The site on the DUF3303 domain-containing protein from Chloroflexota is mostly a helix face, and it asks two things of a binder at once. Greasy leucine and methionine side chains, with tyrosines beside them, want to be covered. Around them sit serines, lysines and glutamates that want polar or charged partners. A nanobody must bury the first group without stranding the second. Treat every statement about binding here as a prediction: the structures and the rankings are both computed, not measured.

Target sequence: MPKYFMTWEVDPTRVPIDLKERSALWSGMMEMIKQQMKDGTTTEWGSFVGEAKGYSIGEQSEKELVKTLQQYYPYVTFEVHRVMTVDEMVEVIKSLGE
Starting nanobody: QVQLVESGGGLVQSGDSLRLSCTASGRDFSPPTMGWYRQAPGKRRELVADINYLGRTNYADSVKGRFTISRDNTKDTVYLQMNSLKPEDTAVYYCNADDFLGGLDYWGKGTQVTVSS

Modelled complex:
């Protein structure tokens, strides 16, 4: 399963000024993240203290990742990095000796 | 004070459609999750569908492909479009607003849906 490192950032132009609406938005996002962690598609998630941004690490197919990220549209933007594991890098290095 | 006001129930024939709606009243309340549960006589209340503020949905297996939930966050209103109704869909349908983090549960009084064969 492909592994990703991502950063996420809240779009401040989309955050409701009203406290009740903002709380509903945050609660909805936290529920979704907890479910992703429960089903294993997100293995780590963090919010940088004092910032409206953070990171996540997870494993999904590219198609399923895009669907997952669209659930946060238009409130959150992502920078997405497909990563290779140490084992995957070892296989690449071995092929160079052929 | 939060109140949930349901509408759209009724008596229909098998294969017909109905649209339920539910509005959360109160300018200071914006529910994180809204949804529909149903209870037939002699059965437990079961989830039909829910939808969160961001539009993420869950459906009971028995209604997938036939029912569609949606919400209008500007009106704090949730809708349930029920297509291809079957006699087994007969139940009282309850609107629910649930605050995942706050542990608060609000329920409507229910609306009867009856599907004749």
């Amino acid at each position: 399963m492909p592994k990703y490192f991502m950063t996420w950032e809240v779009d401040p132009t989309r955050v409701p000024i009203d406290l009740k609406e903002r709380s509903a938005l945050w609660s909805g996002m936290m529920e979704m993240i907890k479910q992703q962690m429960k089903d294993g598609t997100t293995t780590e998630w963090g919010s940088f203290v004092g910032e409206a941004k953070g990171y996540s690490i997870g494993e999904q197919s590219e198609k399923e990742l895009v669907k997952t990220l669209q659930q946060y549209y238009p409130y959150v933007t992502f920078e997405v990095h497909r990563v290779m594991t140490v084992d995957e890098m070892v296989e690449v290095i071995k092929s160079l000796g052929e | 004070q939060v109140q949930l006001v349901e509408s759209g129930g009724g008596l229909v024939q098998s294969g017909d459609s109905l649209r339920l709606s539910c509005t959360a009243s109160g300018r200071d309340f914006s529910p994180p999750t809204m949804g529909w549960y149903r209870q037939a006589p002699g059965k437990r209340r079961e989830l039909v569908a829910d939808i969160n503020y961001l539009g993420r949905t869950n459906y009971a297996d028995s209604v997938k492909g036939r029912f569609t939930i949606s919400r209008d966050n500007t009106k704090d209103t949730v809708y349930l479009q029920m297509n291809s109704l079957k006699p087994e869909d007969t139940a009282v349908y309850y609107c629910n607003a649930d605050d995942f983090l706050g542990g608060l549960d609000y329920w409507g009084k229910g609306t009867q849906v009856t599907v004749s064969s």

Numbering runs sequentially along each chain, not by an antibody scheme. In the starting model, the binder's CDR1 lies near the target's K20, A24, S27 and E31. In CDR2, L54 covers the greasy patch of L25, G28, M29, M32, Y72 and Y75, with Y53 and R56 on either side of it. In CDR3, F100 lies against E31 and K34, and L101 against S27. This design is the first baseline.

## Mutant 1: S30Y + P32N

S30Y + P32N, both in CDR1, ranks worse than the baseline, which stays. Before the change, S30 rests on the target's K20 and E21, and P32 on A24 and S27. The mutant's modelled placement is too uncertain to say what replaces those contacts. One plausible reason is bulk, since tyrosine is far larger than serine, but the pair doesn't show which mutation matters.

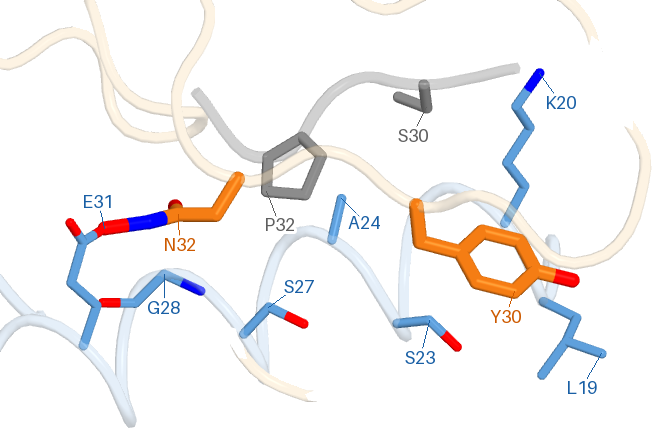
Close-up of S30Y and P32N near target residues K20, A24, S27 and E31, with the old side chains in gray, the new ones in orange and the target in blue. The close-ups each come from a single predicted structure, whose polar contacts are dashed; some don't hold up in repeat predictions, and the text doesn't count them.

## Mutant 2: F100S + L101I

Two neighbours in CDR3 change in F100S + L101I, and the mutant ranks better, becoming the new baseline. F100 packs against the target's E31 and K34, whereas S100 hydrogen-bonds to E31. L101 touches only S27, while I101 reaches S27, M30 and K34. A small polar residue probably suits a charged glutamate better than an aromatic ring does, though the two mutations aren't separated.

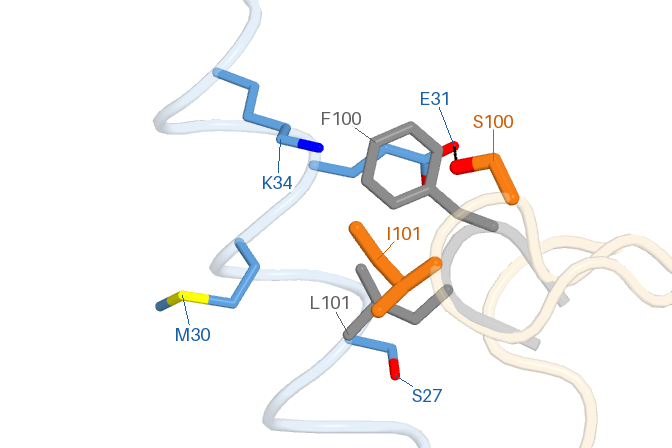
Close-up of F100S and L101I with target residues S27, M30, E31 and K34.

## Mutant 3: D99N + G102L

D99N + G102L, also in CDR3, ranks better and is carried forward. D99 makes only marginal contact with the target's S27, and N99 forms a hydrogen bond to it. G102 has no lasting contact, and L102 merely grazes S23. The new hydrogen bond is the clearer gain and the likelier reason, but the leucine's share is unknown.

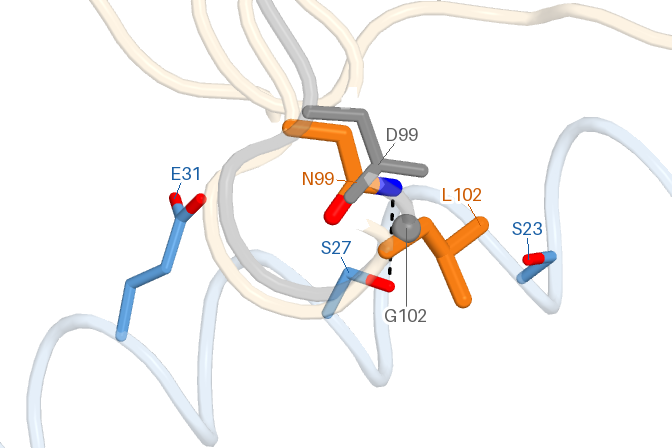
Close-up of D99N and G102L with target residues S23, S27 and E31.

## Mutant 4: R56H + N99T

With R56H in CDR2 and N99T in CDR3, the mutant ranks far worse, so the baseline stays. R56 packs along the target's M32 and Q71, and N99 holds its hydrogen bond to S27. Neither replacement can be placed reliably in the model. Both new side chains are shorter than the ones they replace and may not reach as far, but this pair can't say which loss counts.

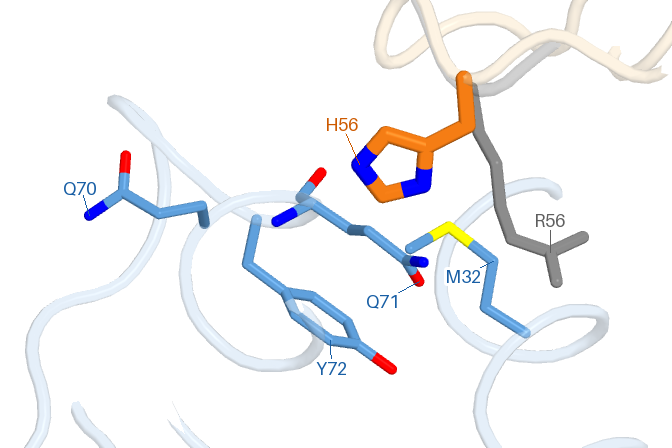
Close-up of R56H laid onto the baseline's pose, with target residues M32, Q70, Q71 and Y72.

## Mutant 5: R56N + D98E

R56N + D98E joins a CDR2 mutation to a CDR3 one; it ranks better and sets the new baseline. R56 packs on the target's M32 and Q71. N56 gives up M32 but hydrogen-bonds to the backbone of Q71 while still packing on that residue. D98 places a negative charge close to the target's E31, and E98, just as negative, only brushes it. Elsewhere, L54 loses its contact with Y72. The new bond at Q71 may outweigh that loss, though D98E could also contribute.

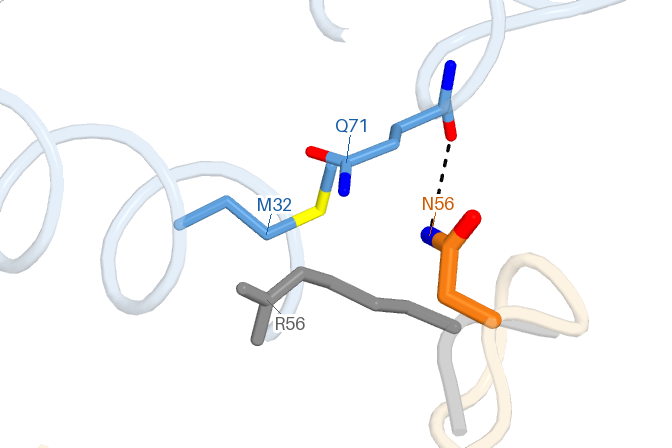
Close-up of R56N with target residues M32 and Q71.

## Mutant 6: Y53F + N56R

Y53F + N56R, both in CDR2, ranks worse, and the baseline is kept. Y53 hydrogen-bonds to the target's E21 and packs on E21, A24 and L25. F53 keeps the packing and adds P16, but has no hydroxyl with which to bond E21. R56 regains M32 and loses the hydrogen bond to the backbone of Q71, while L54 touches Y72 again. Losing polar contacts is a plausible cause, but the two mutations are entangled here.

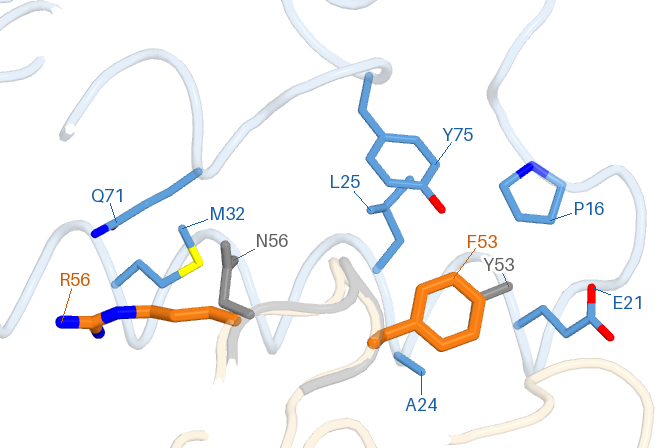
Close-up of Y53F and N56R with target residues P16, E21, A24, L25, M32, Q71 and Y75.

## Mutant 7: N56R

Made alone, N56R ranks worse, and the baseline stands. N56 bonds to the backbone of the target's Q71. R56 still packs on Q71 and hydrogen-bonds to it, adds M32, and comes with a renewed contact between L54 and Y72. On paper that is no poorer a set of contacts, so they don't explain the result. What the mutant does show is that arginine here is enough by itself to lower the predicted ranking.

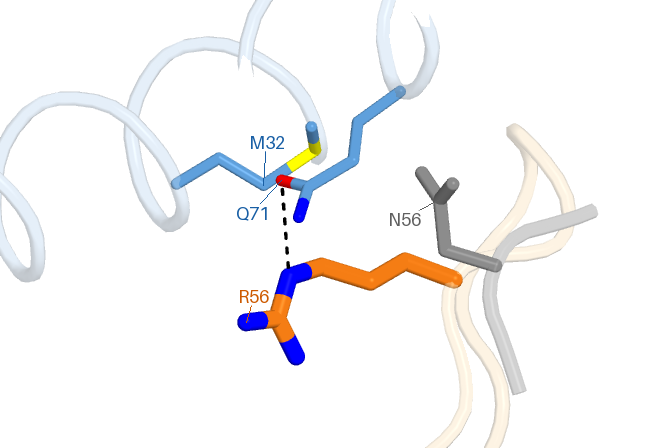
Close-up of N56R with target residues M32 and Q71.

## Mutant 8: P32S

P32S, a single CDR1 mutation, ranks better and becomes the baseline. P32 packs on the target's A24, S27 and E31. S32 lets go of A24, stays on S27 and hydrogen-bonds to E31. The neighbouring T33 loses its own hydrogen bond to E31, so the bond changes hands and the count doesn't rise. A small hydroxyl side chain may simply suit the polar S27 and E31 better than proline does.

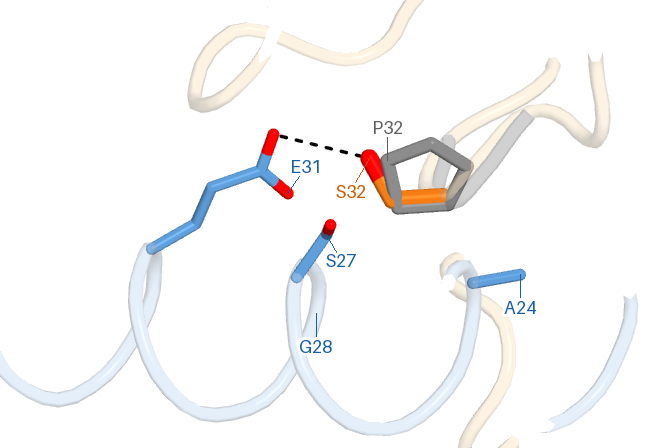
Close-up of P32S with target residues A24, S27, G28 and E31.

## Mutant 9: N99T

N99T, now on its own, ranks far worse, leaving the baseline in place. N99's hydrogen bond to the target's S27 disappears, and T99 finds no lasting contact. Y53 picks up P16, which evidently doesn't compensate. Threonine is polar too, so polarity alone isn't enough; its shorter side chain probably falls short of S27.

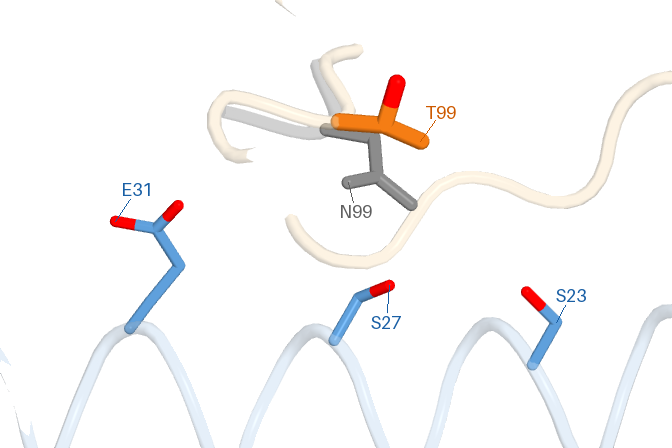
Close-up of N99T with target residues S23, S27 and E31.

## Mutant 10: N56D + L102P

N56D in CDR2 plus L102P in CDR3 ranks far worse, and the baseline holds. N56 is bonded to the backbone of the target's Q71, while L102 only skims S23 and S27. The model gives no trustworthy position for either new residue. Aspartate is close to asparagine in size but charged, and proline stiffens the loop; either could be to blame.

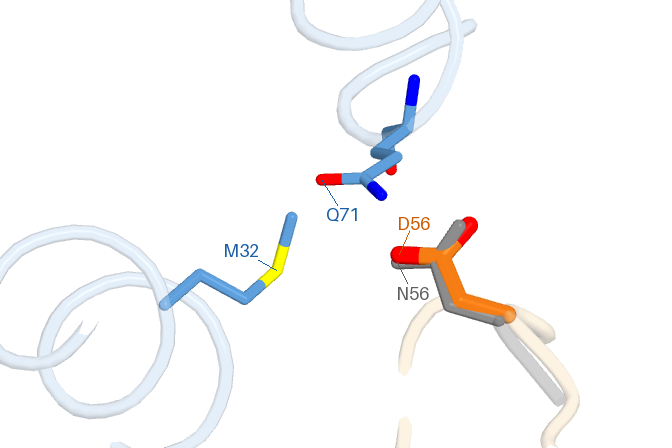
Close-up of N56D laid onto the baseline's pose, with target residues M32 and Q71.

## Mutant 11: L54N

L54N, in CDR2, ranks far worse; the baseline is unchanged. L54 has the broadest contact in the interface, covering the target's L25, G28, M29, M32, Y72 and Y75. With asparagine there, the predicted placement becomes unreliable. The likely reason is that a polar amide is a poor cover for such a greasy patch.

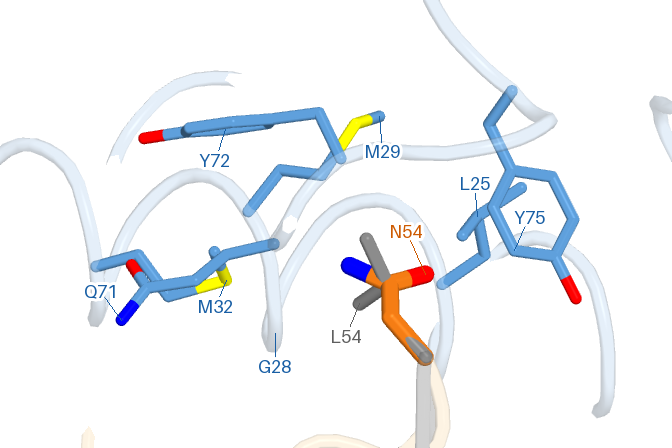
Close-up of L54N laid onto the baseline's pose, with target residues L25, G28, M29, M32, Q71, Y72 and Y75.

## Mutant 12: S30R + L54E

S30R + L54E spans CDR1 and CDR2 and ranks far worse, so the baseline remains. S30 lies against the target's K20, and L54 covers the leucine and methionine patch. Neither new contact can be read with confidence. Both mutations look costly: arginine brings a positive charge towards a lysine, and glutamate brings a negative one to a greasy surface. Their shares can't be divided.

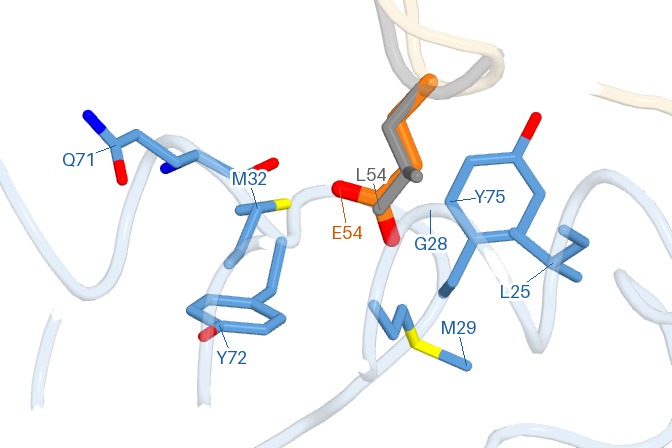
Close-up of L54E laid onto the baseline's pose, with target residues L25, G28, M29, M32, Q71, Y72 and Y75.

## Mutant 13: G26N

G26N, at the start of CDR1, ranks level with the baseline, which is retained. G26 only grazes the target's K20, and N26 has no lasting contact at all. With so little at stake before or after, a flat result is what one would expect.

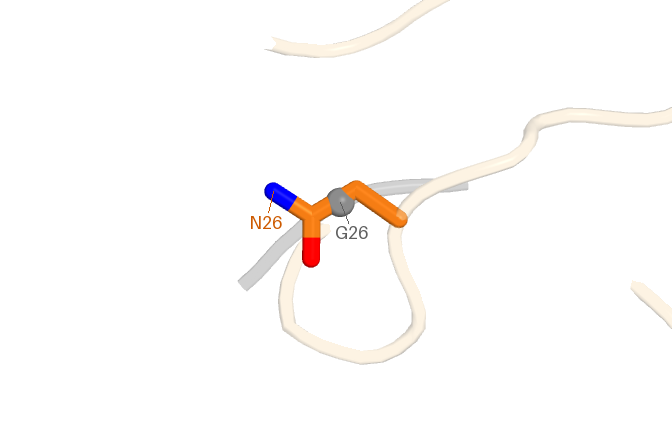
Close-up of G26N, where no target residue is close enough to be drawn.

## Mutant 14: P31S + I101L

P31S in CDR1 with I101L in CDR3 ranks far worse, and the baseline stays. P31 scarcely meets the target's A24, whereas I101 packs on S27, M30 and E31. The mutant has no dependable pose. Leucine and isoleucine are equally greasy and differ in shape, so fit may matter at 101, but P31S could equally be responsible.

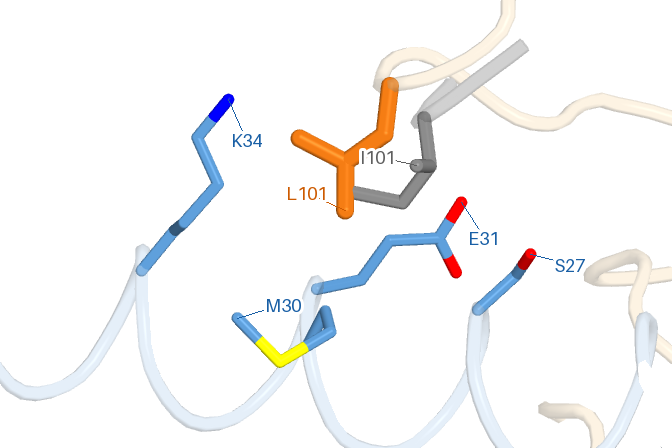
Close-up of I101L laid onto the baseline's pose, with target residues S27, M30, E31 and K34.

## Mutant 15: P31L + Y53H

P31L + Y53H, in CDR1 and CDR2, ranks far worse and isn't carried forward. P31 has only a glancing contact with the target's A24. Y53 does more, hydrogen-bonding to E21 and packing on E21, A24 and L25. The new contacts can't be resolved. Histidine is smaller than tyrosine and may cover less of that surface, though P31L is a confounder.

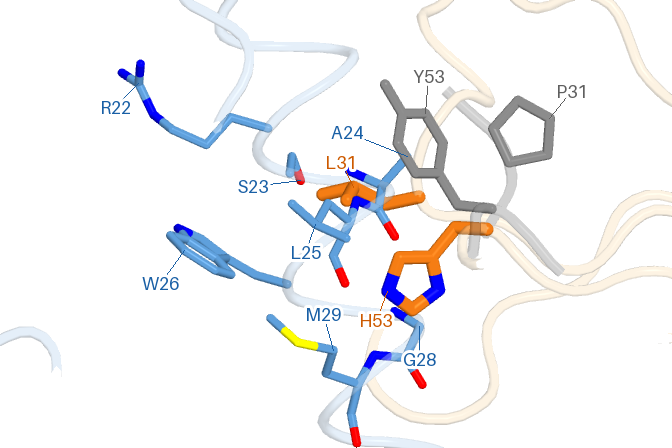
Close-up of P31L and Y53H laid onto the baseline's pose, with target residues R22, S23, A24, L25, W26, G28 and M29.

## Mutant 16: Y53K + L54Y

Y53K + L54Y changes two adjacent CDR2 residues and ranks far worse, so the baseline is kept. Y53 serves the target's E21, A24 and L25, and L54 the greasy patch beside them. The model can't place the replacements securely. Lysine could in principle pair with E21 but gives up the aromatic ring, and tyrosine may be too bulky where leucine fits. The result doesn't tell these apart.

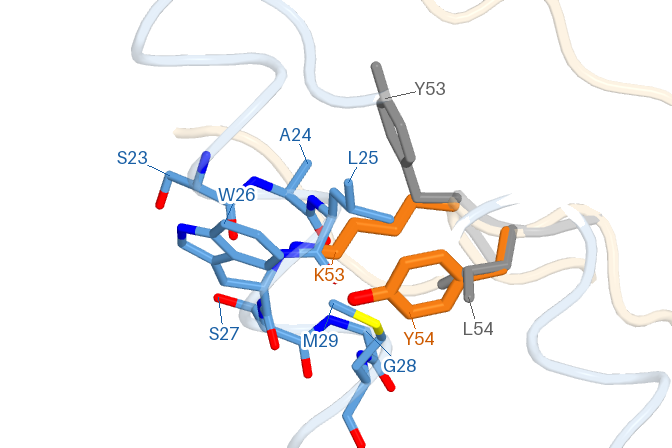
Close-up of Y53K and L54Y laid onto the baseline's pose, with target residues S23, A24, L25, W26, S27, G28 and M29.

## The best design

The best design is the baseline set by P32S. It ranks far better than the starting nanobody, and its predicted interface is confident. It carries P32S, R56N, D98E, D99N, F100S, L101I and G102L.

Best design: QVQLVESGGGLVQSGDSLRLSCTASGRDFSPSTMGWYRQAPGKRRELVADINYLGNTNYADSVKGRFTISRDNTKDTVYLQMNSLKPEDTAVYYCNAENSILGLDYWGKGTQVTVSS

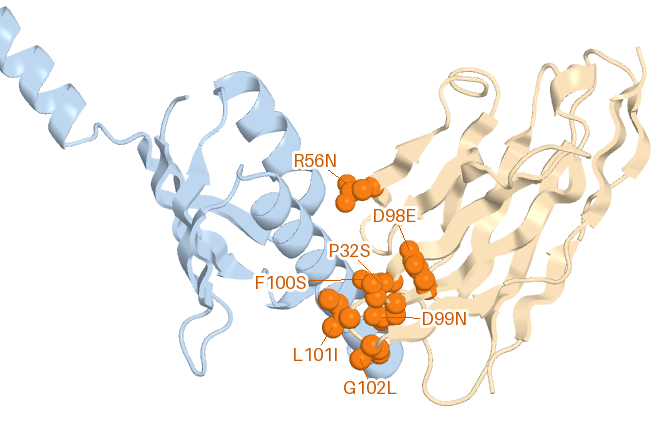
The whole complex, with the target in pale blue, the binder in pale orange and the side chains that differ from the start as orange spheres.

## What this target wants from a binder

The predictions favor a greasy centre with precise polar contacts around it. At the centre, L54 covers L25, G28, M29, M32, Y72 and Y75. Keep leucine there: asparagine alone ranks far worse, and glutamate and tyrosine do too, each alongside another mutation. Beside it, Y53 offers both a ring and a hydroxyl to E21, A24 and L25. Phenylalanine, histidine and lysine all appear in mutants that rank lower, but never alone.

Position 99 needs asparagine for S27, and threonine is a poor substitute even by itself. Position 56 favors asparagine, bonded to the backbone of Q71; arginine ranks worse alone, and aspartate is doubtful. Near E31, small hydroxyl residues do well: S32 is supported by a single mutation, S100 only as part of a pair. Isoleucine at 101 looks better than leucine, again from pairs only.

Avoid polar or charged side chains over the leucine and methionine patch. Be wary of large residues at position 30, where tyrosine and arginine both appear in lower-ranking pairs. Don't expect much from position 26, which hardly meets the target. The separate effects of P31, E98 and L102 remain open, and single mutations there would teach the most.